# Mutating a minibinder against a MoaD/ThiS family protein

The target is a bacterial MoaD/ThiS family protein, possibly a single domain of it: MALKIEVEFSPVFQTAFQSSSVLIELDEDEGTVKGLLRRLSSESEGKITSLLFEEGSDSVLPGLMVMVNNRMFTGPALNEQVVHLRDEDRVSLLYFVSGG

The starting binder has 69 residues and three helices: DLEKIIRIIEIIMEKLAKKLGEFMEKNGIYEIDAEEVEKLDPELAVAFKNYLKFRKIFKEIKKEEKKEQ

The binder's first helix lies across target P11, L94 and F96. The loop after it pairs with the target strand running from R71 to T74, the second helix reaches target R71, and the third covers target M67, E8 and R90. Every structure and outcome here comes from computation, with no measurement behind it.

All mutations are in the binder. Each mutant is compared with the parent sequence, the best design up to that point, and replaces it only by scoring above it.

## 1. A17->G, A34->S, R55->Y

In the first helix, A17 rests on target L94, while A34 in the second grazes target N70. R55, in the third, lies against target E8 and R90 and hydrogen-bonds to target S92 and the N69 backbone. How does this mutant fare?

Result: It scores below the parent sequence, and the binder shifts. G17 leaves L94, S34 bonds to the N70 backbone, and Y55 settles on target S10, S92 and L94. Losing the arginine's hydrogen bonds may contribute.

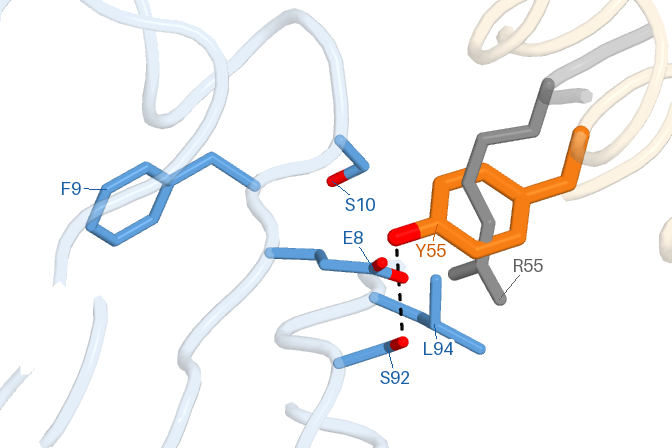
R55->Y near target E8, S10, S92 and L94, with the old binder laid onto the new pose, the old side chain gray, the new one orange and target residues blue. The close-ups each come from a single predicted structure, whose polar contacts are dashed; the description keeps to bonds found in a majority of the models.

## 2. E10->Q, A17->V

First-helix E10 touches target P11 and hydrogen-bonds to target Q14, and A17 sits on target L94. What follows from removing a charge and enlarging the alanine?

Result: The score falls below the parent's. Q10 keeps the hydrogen bond but leaves P11, and V17 touches both L94 and target F96. Neighboring binder residues lose packing, though neither mutation can be singled out.

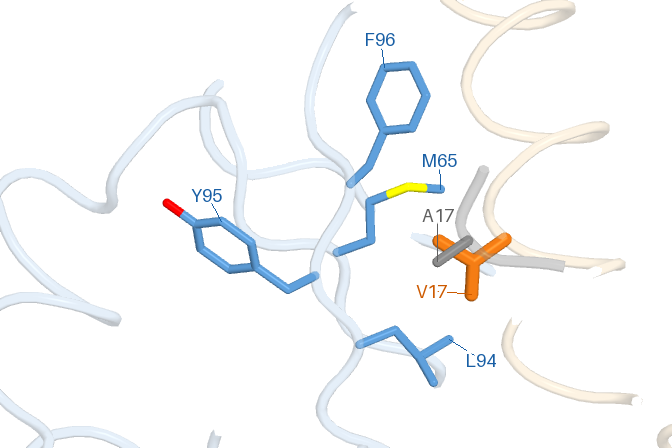
A17->V beside target M65, L94, Y95 and F96.

## 3. E14->M, A34->V

E14 in the first helix leans on target P11, and A34 only brushes target N70. What do greasier side chains do here?

Result: This mutant scores far below the parent. Both new residues keep the old contacts, while binder E10 loses its bond to target Q14 and binder M13 leaves target F9 and S10. The local contacts do not explain so large a drop.

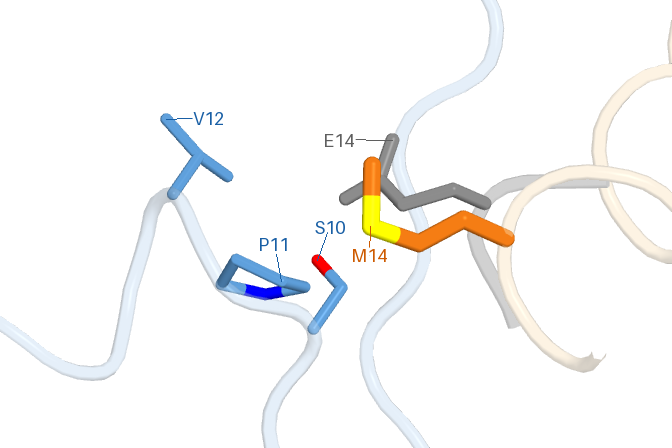
E14->M with target S10, P11 and V12.

## 4. E31->F, E36->D, L52->A

Loop residue E31 forms a salt bridge with target R71, rests on target F73 and hydrogen-bonds to target Q81. Second-helix E36 also pairs with R71, and third-helix L52 covers target M67 and N70. How do the replacements compare?

Result: They score far below the parent, with no reliable binding arrangement predicted. Phenylalanine cannot form a salt bridge, aspartate has less reach, and alanine covers less surface, so any of them could be costly.

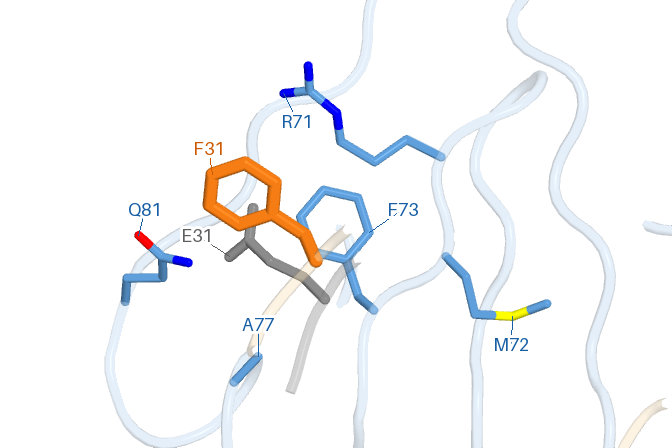
E31->F near target R71, F73 and Q81.

## 5. M13->F, E14->V, L52->F

First-helix M13 touches target F9, S10 and L94. E14 meets target P11, and L52 meets target M67 and N70. What happens with aromatic rings at 13 and 52 and valine at 14?

Result: The mutant lands far below the parent. V14 still touches P11, but F13 retains only L94 and F52 only M67. Binder E22 and E25 also come off target F96. Rigid rings may fit this surface less well than the side chains they replace.

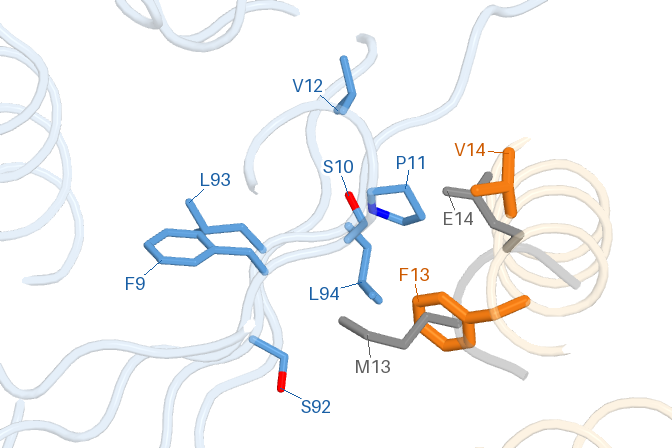
M13->F and E14->V near target F9, S10, P11 and L94.

## 6. E25->P, E31->Q, F58->Y

Late in the first helix, E25 touches target F96 and hydrogen-bonds to target S98. E31 pairs with target R71, and third-helix F58 skims target E8. Where does this combination place?

Result: It scores far below the parent, and the model cannot dock it with confidence. Proline may disrupt the helix, and glutamine lacks the charge that complements R71.

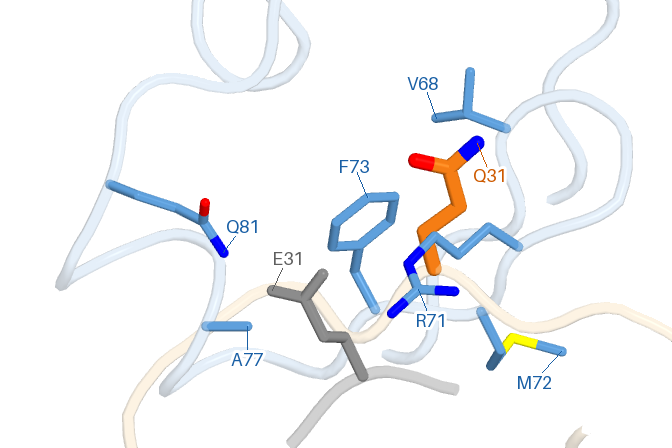
E31->Q near target R71, F73 and Q81, with the mutant laid onto the earlier design's pose.

## 7. E10->L, K18->P, Y30->H

E10 contacts target P11 and Q14, and first-helix K18 grazes target F96. In the loop, Y30 bonds through its backbone to target T74 and rests on target P76 and A77. What is the effect?

Result: The mutant comes in below the parent. H30 keeps the loop contacts and adds a hydrogen bond to T74. L10 stays on P11 but cannot bond to Q14, and P18, still grazing F96, probably strains the helix.

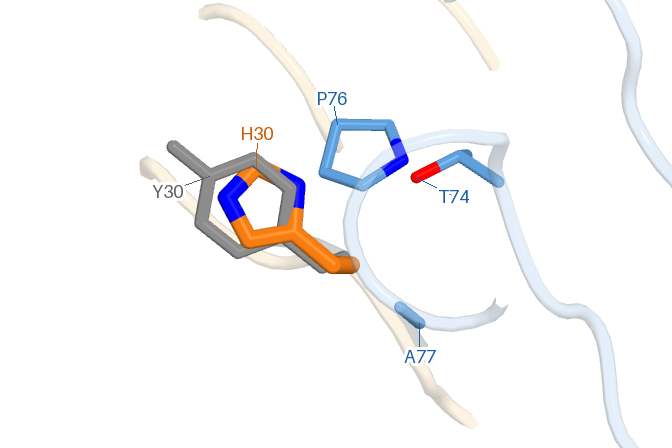
Y30->H beside target T74, P76 and A77.

## 8. I6->V, F48->L, K59->E

First-helix I6 lightly touches target S20. In the third helix, F48 covers target M67, N70 and M72, while K59 pairs with target E6 close to the positive target R90. What comes of smaller hydrophobic residues and a reversed charge?

Result: The score is about level with the parent's, so the parent stays. V6 still brushes S20, and L48 keeps both methionines. E59 pairs with R90 but now sits near the negative E6, plausibly trading one repulsion for another.

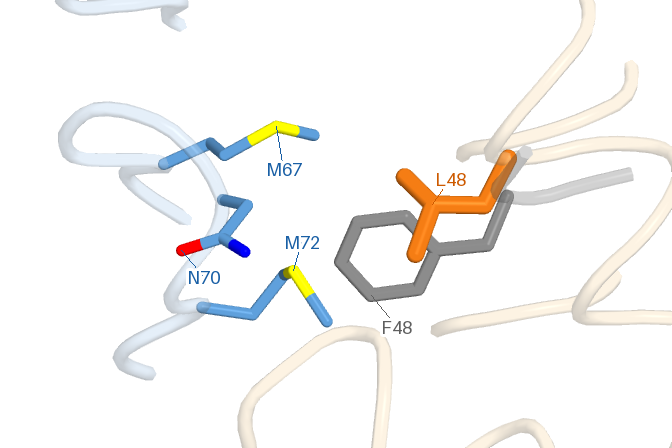
F48->L with target M67, N70 and M72.

## 9. L16->M, E36->Q, R55->V

First-helix L16 lies on target L94, E36 pairs with target R71, and R55 bonds to target N69 and S92. How does the binder respond?

Result: It scores far below the parent, and its placement is uncertain. Q36 cannot make the salt bridge and V55 cannot make side-chain hydrogen bonds, so the loss of polar anchors is a likely cause.

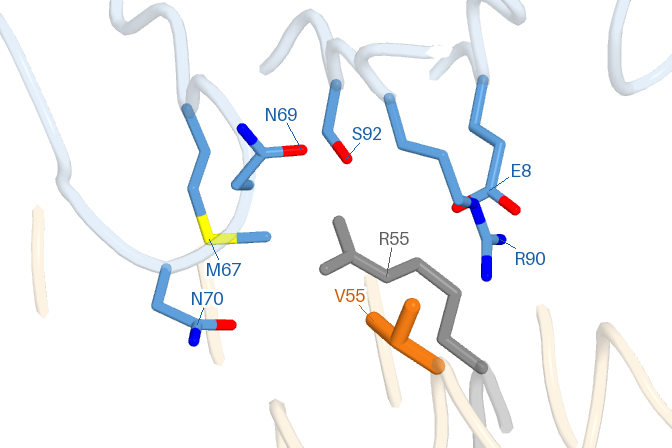
R55->V near target E8, N69, R90 and S92, with the mutant laid onto the earlier design's pose.

## 10. A17->Q, E22->R, R55->N

A17 and E22, both in the first helix, meet target L94 and F96 respectively. R55 reaches target N69 and S92. What do these polar replacements bring?

Result: The score is far below the parent's, with no dependable model of the complex. Glutamine may suit the nonpolar L94 poorly, and asparagine may be too short to stand in for arginine.

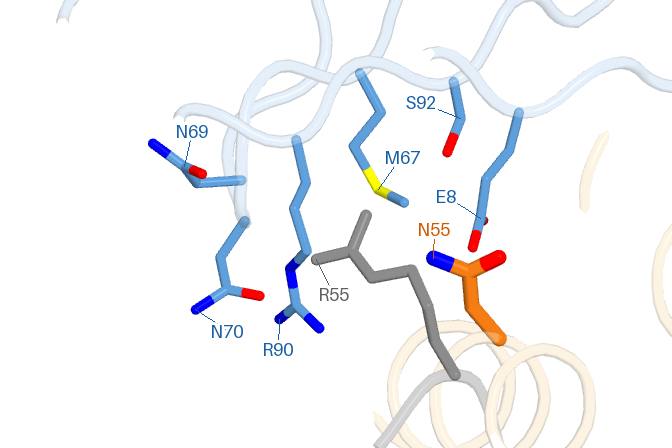
R55->N near target E8, N69, R90 and S92.

## 11. A17->V, L20->I, K59->R

A17 touches target L94, first-helix L20 touches target M65 and M72, and K59 pairs with target E6. How does this set rank?

Result: It scores above the parent and becomes the new parent sequence. V17 stays on L94, and I20 keeps M72. R59 now pairs with target E8 and lies against target R90 despite their like charges. Binder Y51 gains target L94 and binder R55 bonds to target N70, while binder M13 loses its packing. Since A17->V also appears in mutant 2, its value may depend on the accompanying mutations.

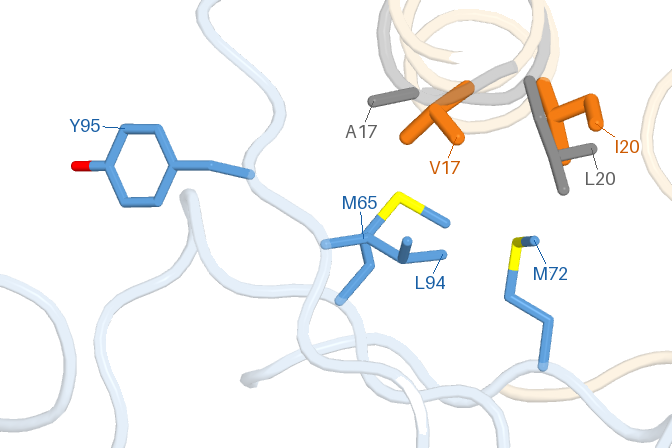
A17->V and L20->I with target M65, M72, L94 and Y95.

## 12. I20->K, E22->Q, Y51->F

I20 rests on target M72, E22 on target F96, and third-helix Y51 on target M67 and L94. What happens when a charge is added at 20, another removed at 22, and a hydroxyl dropped at 51?

Result: The mutant falls far below the parent and has no trustworthy predicted placement. Lysine against the nonpolar M72 is a plausible culprit, although the other mutations may share the cost.

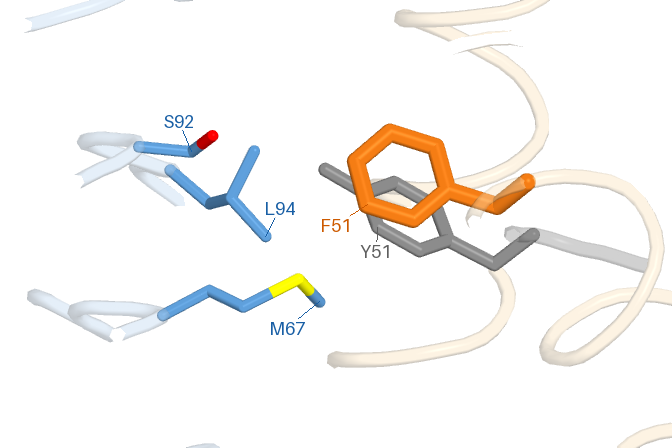
Y51->F near target M67, S92 and L94.

## 13. E22->K, Y30->K, R55->T

E22 touches target F96. Y30 bonds to target T74 and now lies on target P76, A77 and E80, while R55 bonds to target N69 and N70. What do two lysines and a threonine achieve?

Result: They score below the parent. K22 stays on F96, and K30 keeps the loop contacts while adding a salt bridge to E80. T55 makes no lasting contact with the target, which may outweigh that addition.

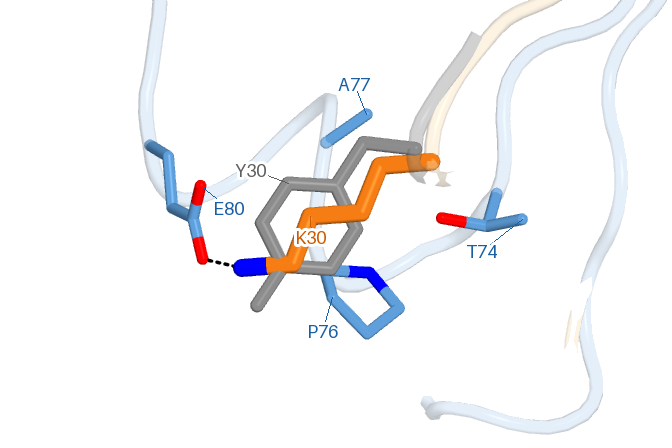
Y30->K beside target T74, P76, A77 and E80.

## 14. K18->P, R55->T

In this parent, K18 rests on target F96, and R55 holds target N69 and N70. How does the pair of mutations fare?

Result: The score drops far below the parent's. P18 only skims F96, T55 only skims target R90, and binder E10 and E14 leave target P11. A distorted first helix probably compounds the loss of the arginine's bonds.

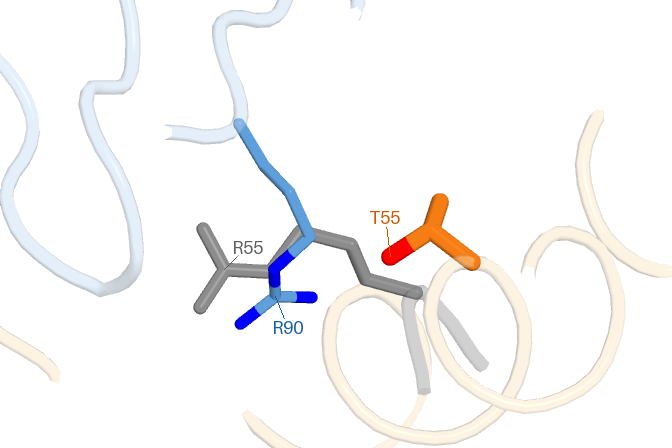
R55->T near target R90, with the old binder laid onto the new pose.

## 15. Y30->L, E31->D

Y30 bonds to target T74 and covers target P76, A77 and E80. Its neighbor E31 engages target R71, F73 and Q81. What do smaller side chains do in this loop?

Result: This mutant scores above the parent, and both mutations carry forward. L30 gives up E80 but keeps the rest. D31 retains the salt bridge, the F73 contact and the Q81 hydrogen bond, and binder M24 gains target M72. The shorter acid may hold its partners with less flexibility, but neither mutation is tested alone.

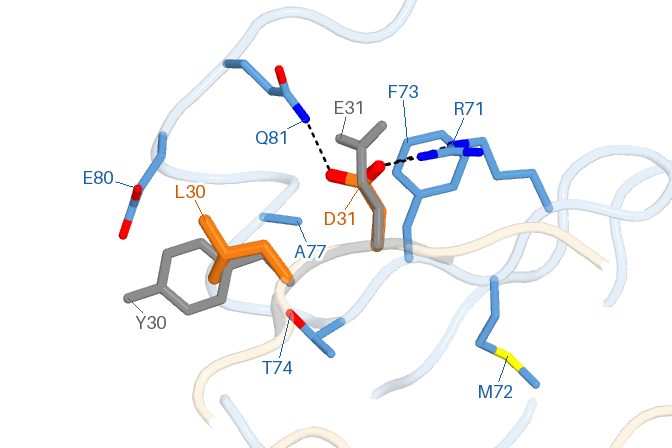
Y30->L and E31->D with target R71, F73, T74, A77 and Q81.

## 16. E22->G, R55->L

E22 lies on target F96, and R55 hydrogen-bonds to target N69 and N70. How do glycine and leucine compare?

Result: They score below the parent. G22 hardly reaches F96, and L55 only brushes target E8 and M67. Glycine tends to loosen helices, and leucine offers the asparagines no polar partner, so both may contribute.

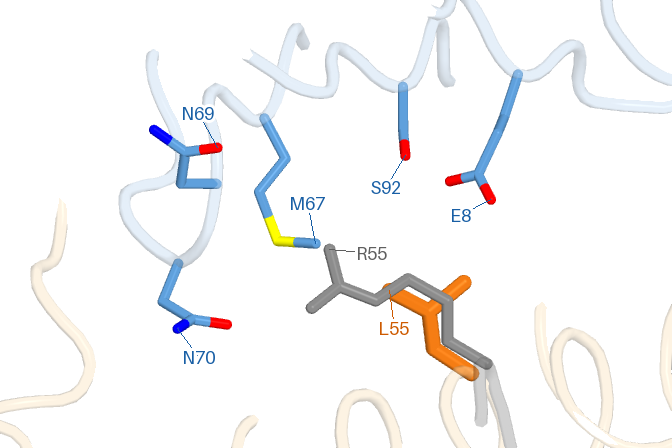
R55->L near target E8, M67, N69 and N70.

## 17. K18->D, I32->V, L52->R

K18 now just grazes target F96. Loop residue I32 bonds backbone to backbone with target M72, and L52 rests on target M67. What is the outcome?

Result: The mutant scores below the parent. D18 bonds to the backbone of target V97, and V32 preserves the M72 pairing. R52 leaves M67 and merely brushes target N70, while binder R55 loses its bonds to target N69 and N70. A charge at 52 may unsettle this part of the third helix.

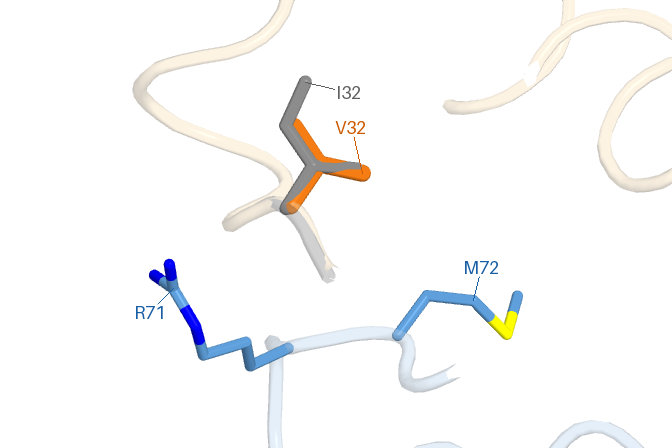
I32->V beside target R71 and M72.

## 18. E25->T, I32->D, K66->Y

E25 hydrogen-bonds to target S98, I32 pairs with the backbone of target M72, and third-helix K66 grazes target S21. Where does this mutant rank?

Result: Its score is far below the parent's. T25 loses the S98 bond, and Y66 has no stable contact. D32 keeps the backbone pairing, but binder E36 loses its salt bridge to target R71 and binder D33 no longer lies against that arginine. An extra acid may disturb the already acidic loop.

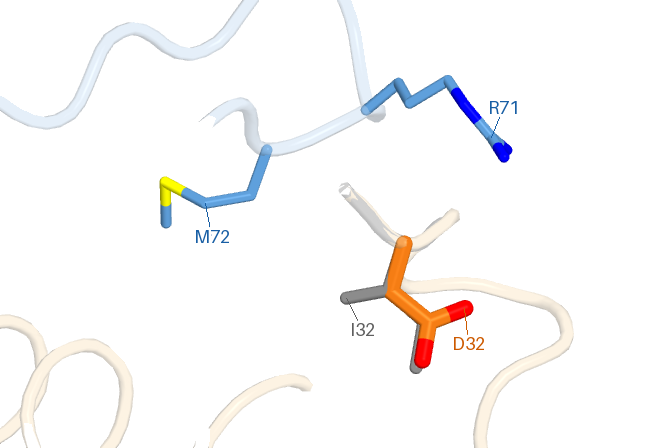
I32->D beside target R71 and M72.

## What this target wants

The best design is mutant 15, which carries A17->V, L20->I, Y30->L, E31->D and K59->R. It scores above the start and has a confidently predicted interface: DLEKIIRIIEIIMEKLVKKIGEFMEKNGILDIDAEEVEKLDPELAVAFKNYLKFRKIFREIKKEEKKEQ

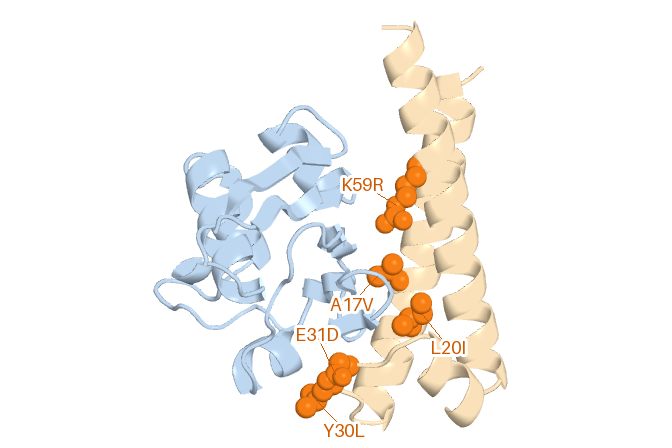
The whole final complex, with the target pale blue, the binder pale orange and side chains that differ from the start as orange spheres.

The predictions favor a loop whose backbone pairs with target M72 and T74 through binder positions 32 and 30, with acids at 31, 33 and 36 around target R71. Aspartate works at 31, whereas both mutants lacking a charge there score far below their parent.

They also favor nonpolar cover for target M67, M72 and L94, supplied by binder V17, I20, M24, F48, Y51 and L52. At the edges, binder E10 and E25 hydrogen-bond to target Q14 and S98, and binder R59 pairs with target E8. Position 55 appears to need arginine's length and hydrogen bonding, which reach target N69 and N70: every mutant replacing it scores below its parent.

The changes to avoid appear to be proline or glycine in the first helix, charges at 20, 32 or 52, and loss of the acids facing target R71. Because every mutant combines several mutations, these preferences remain inferences.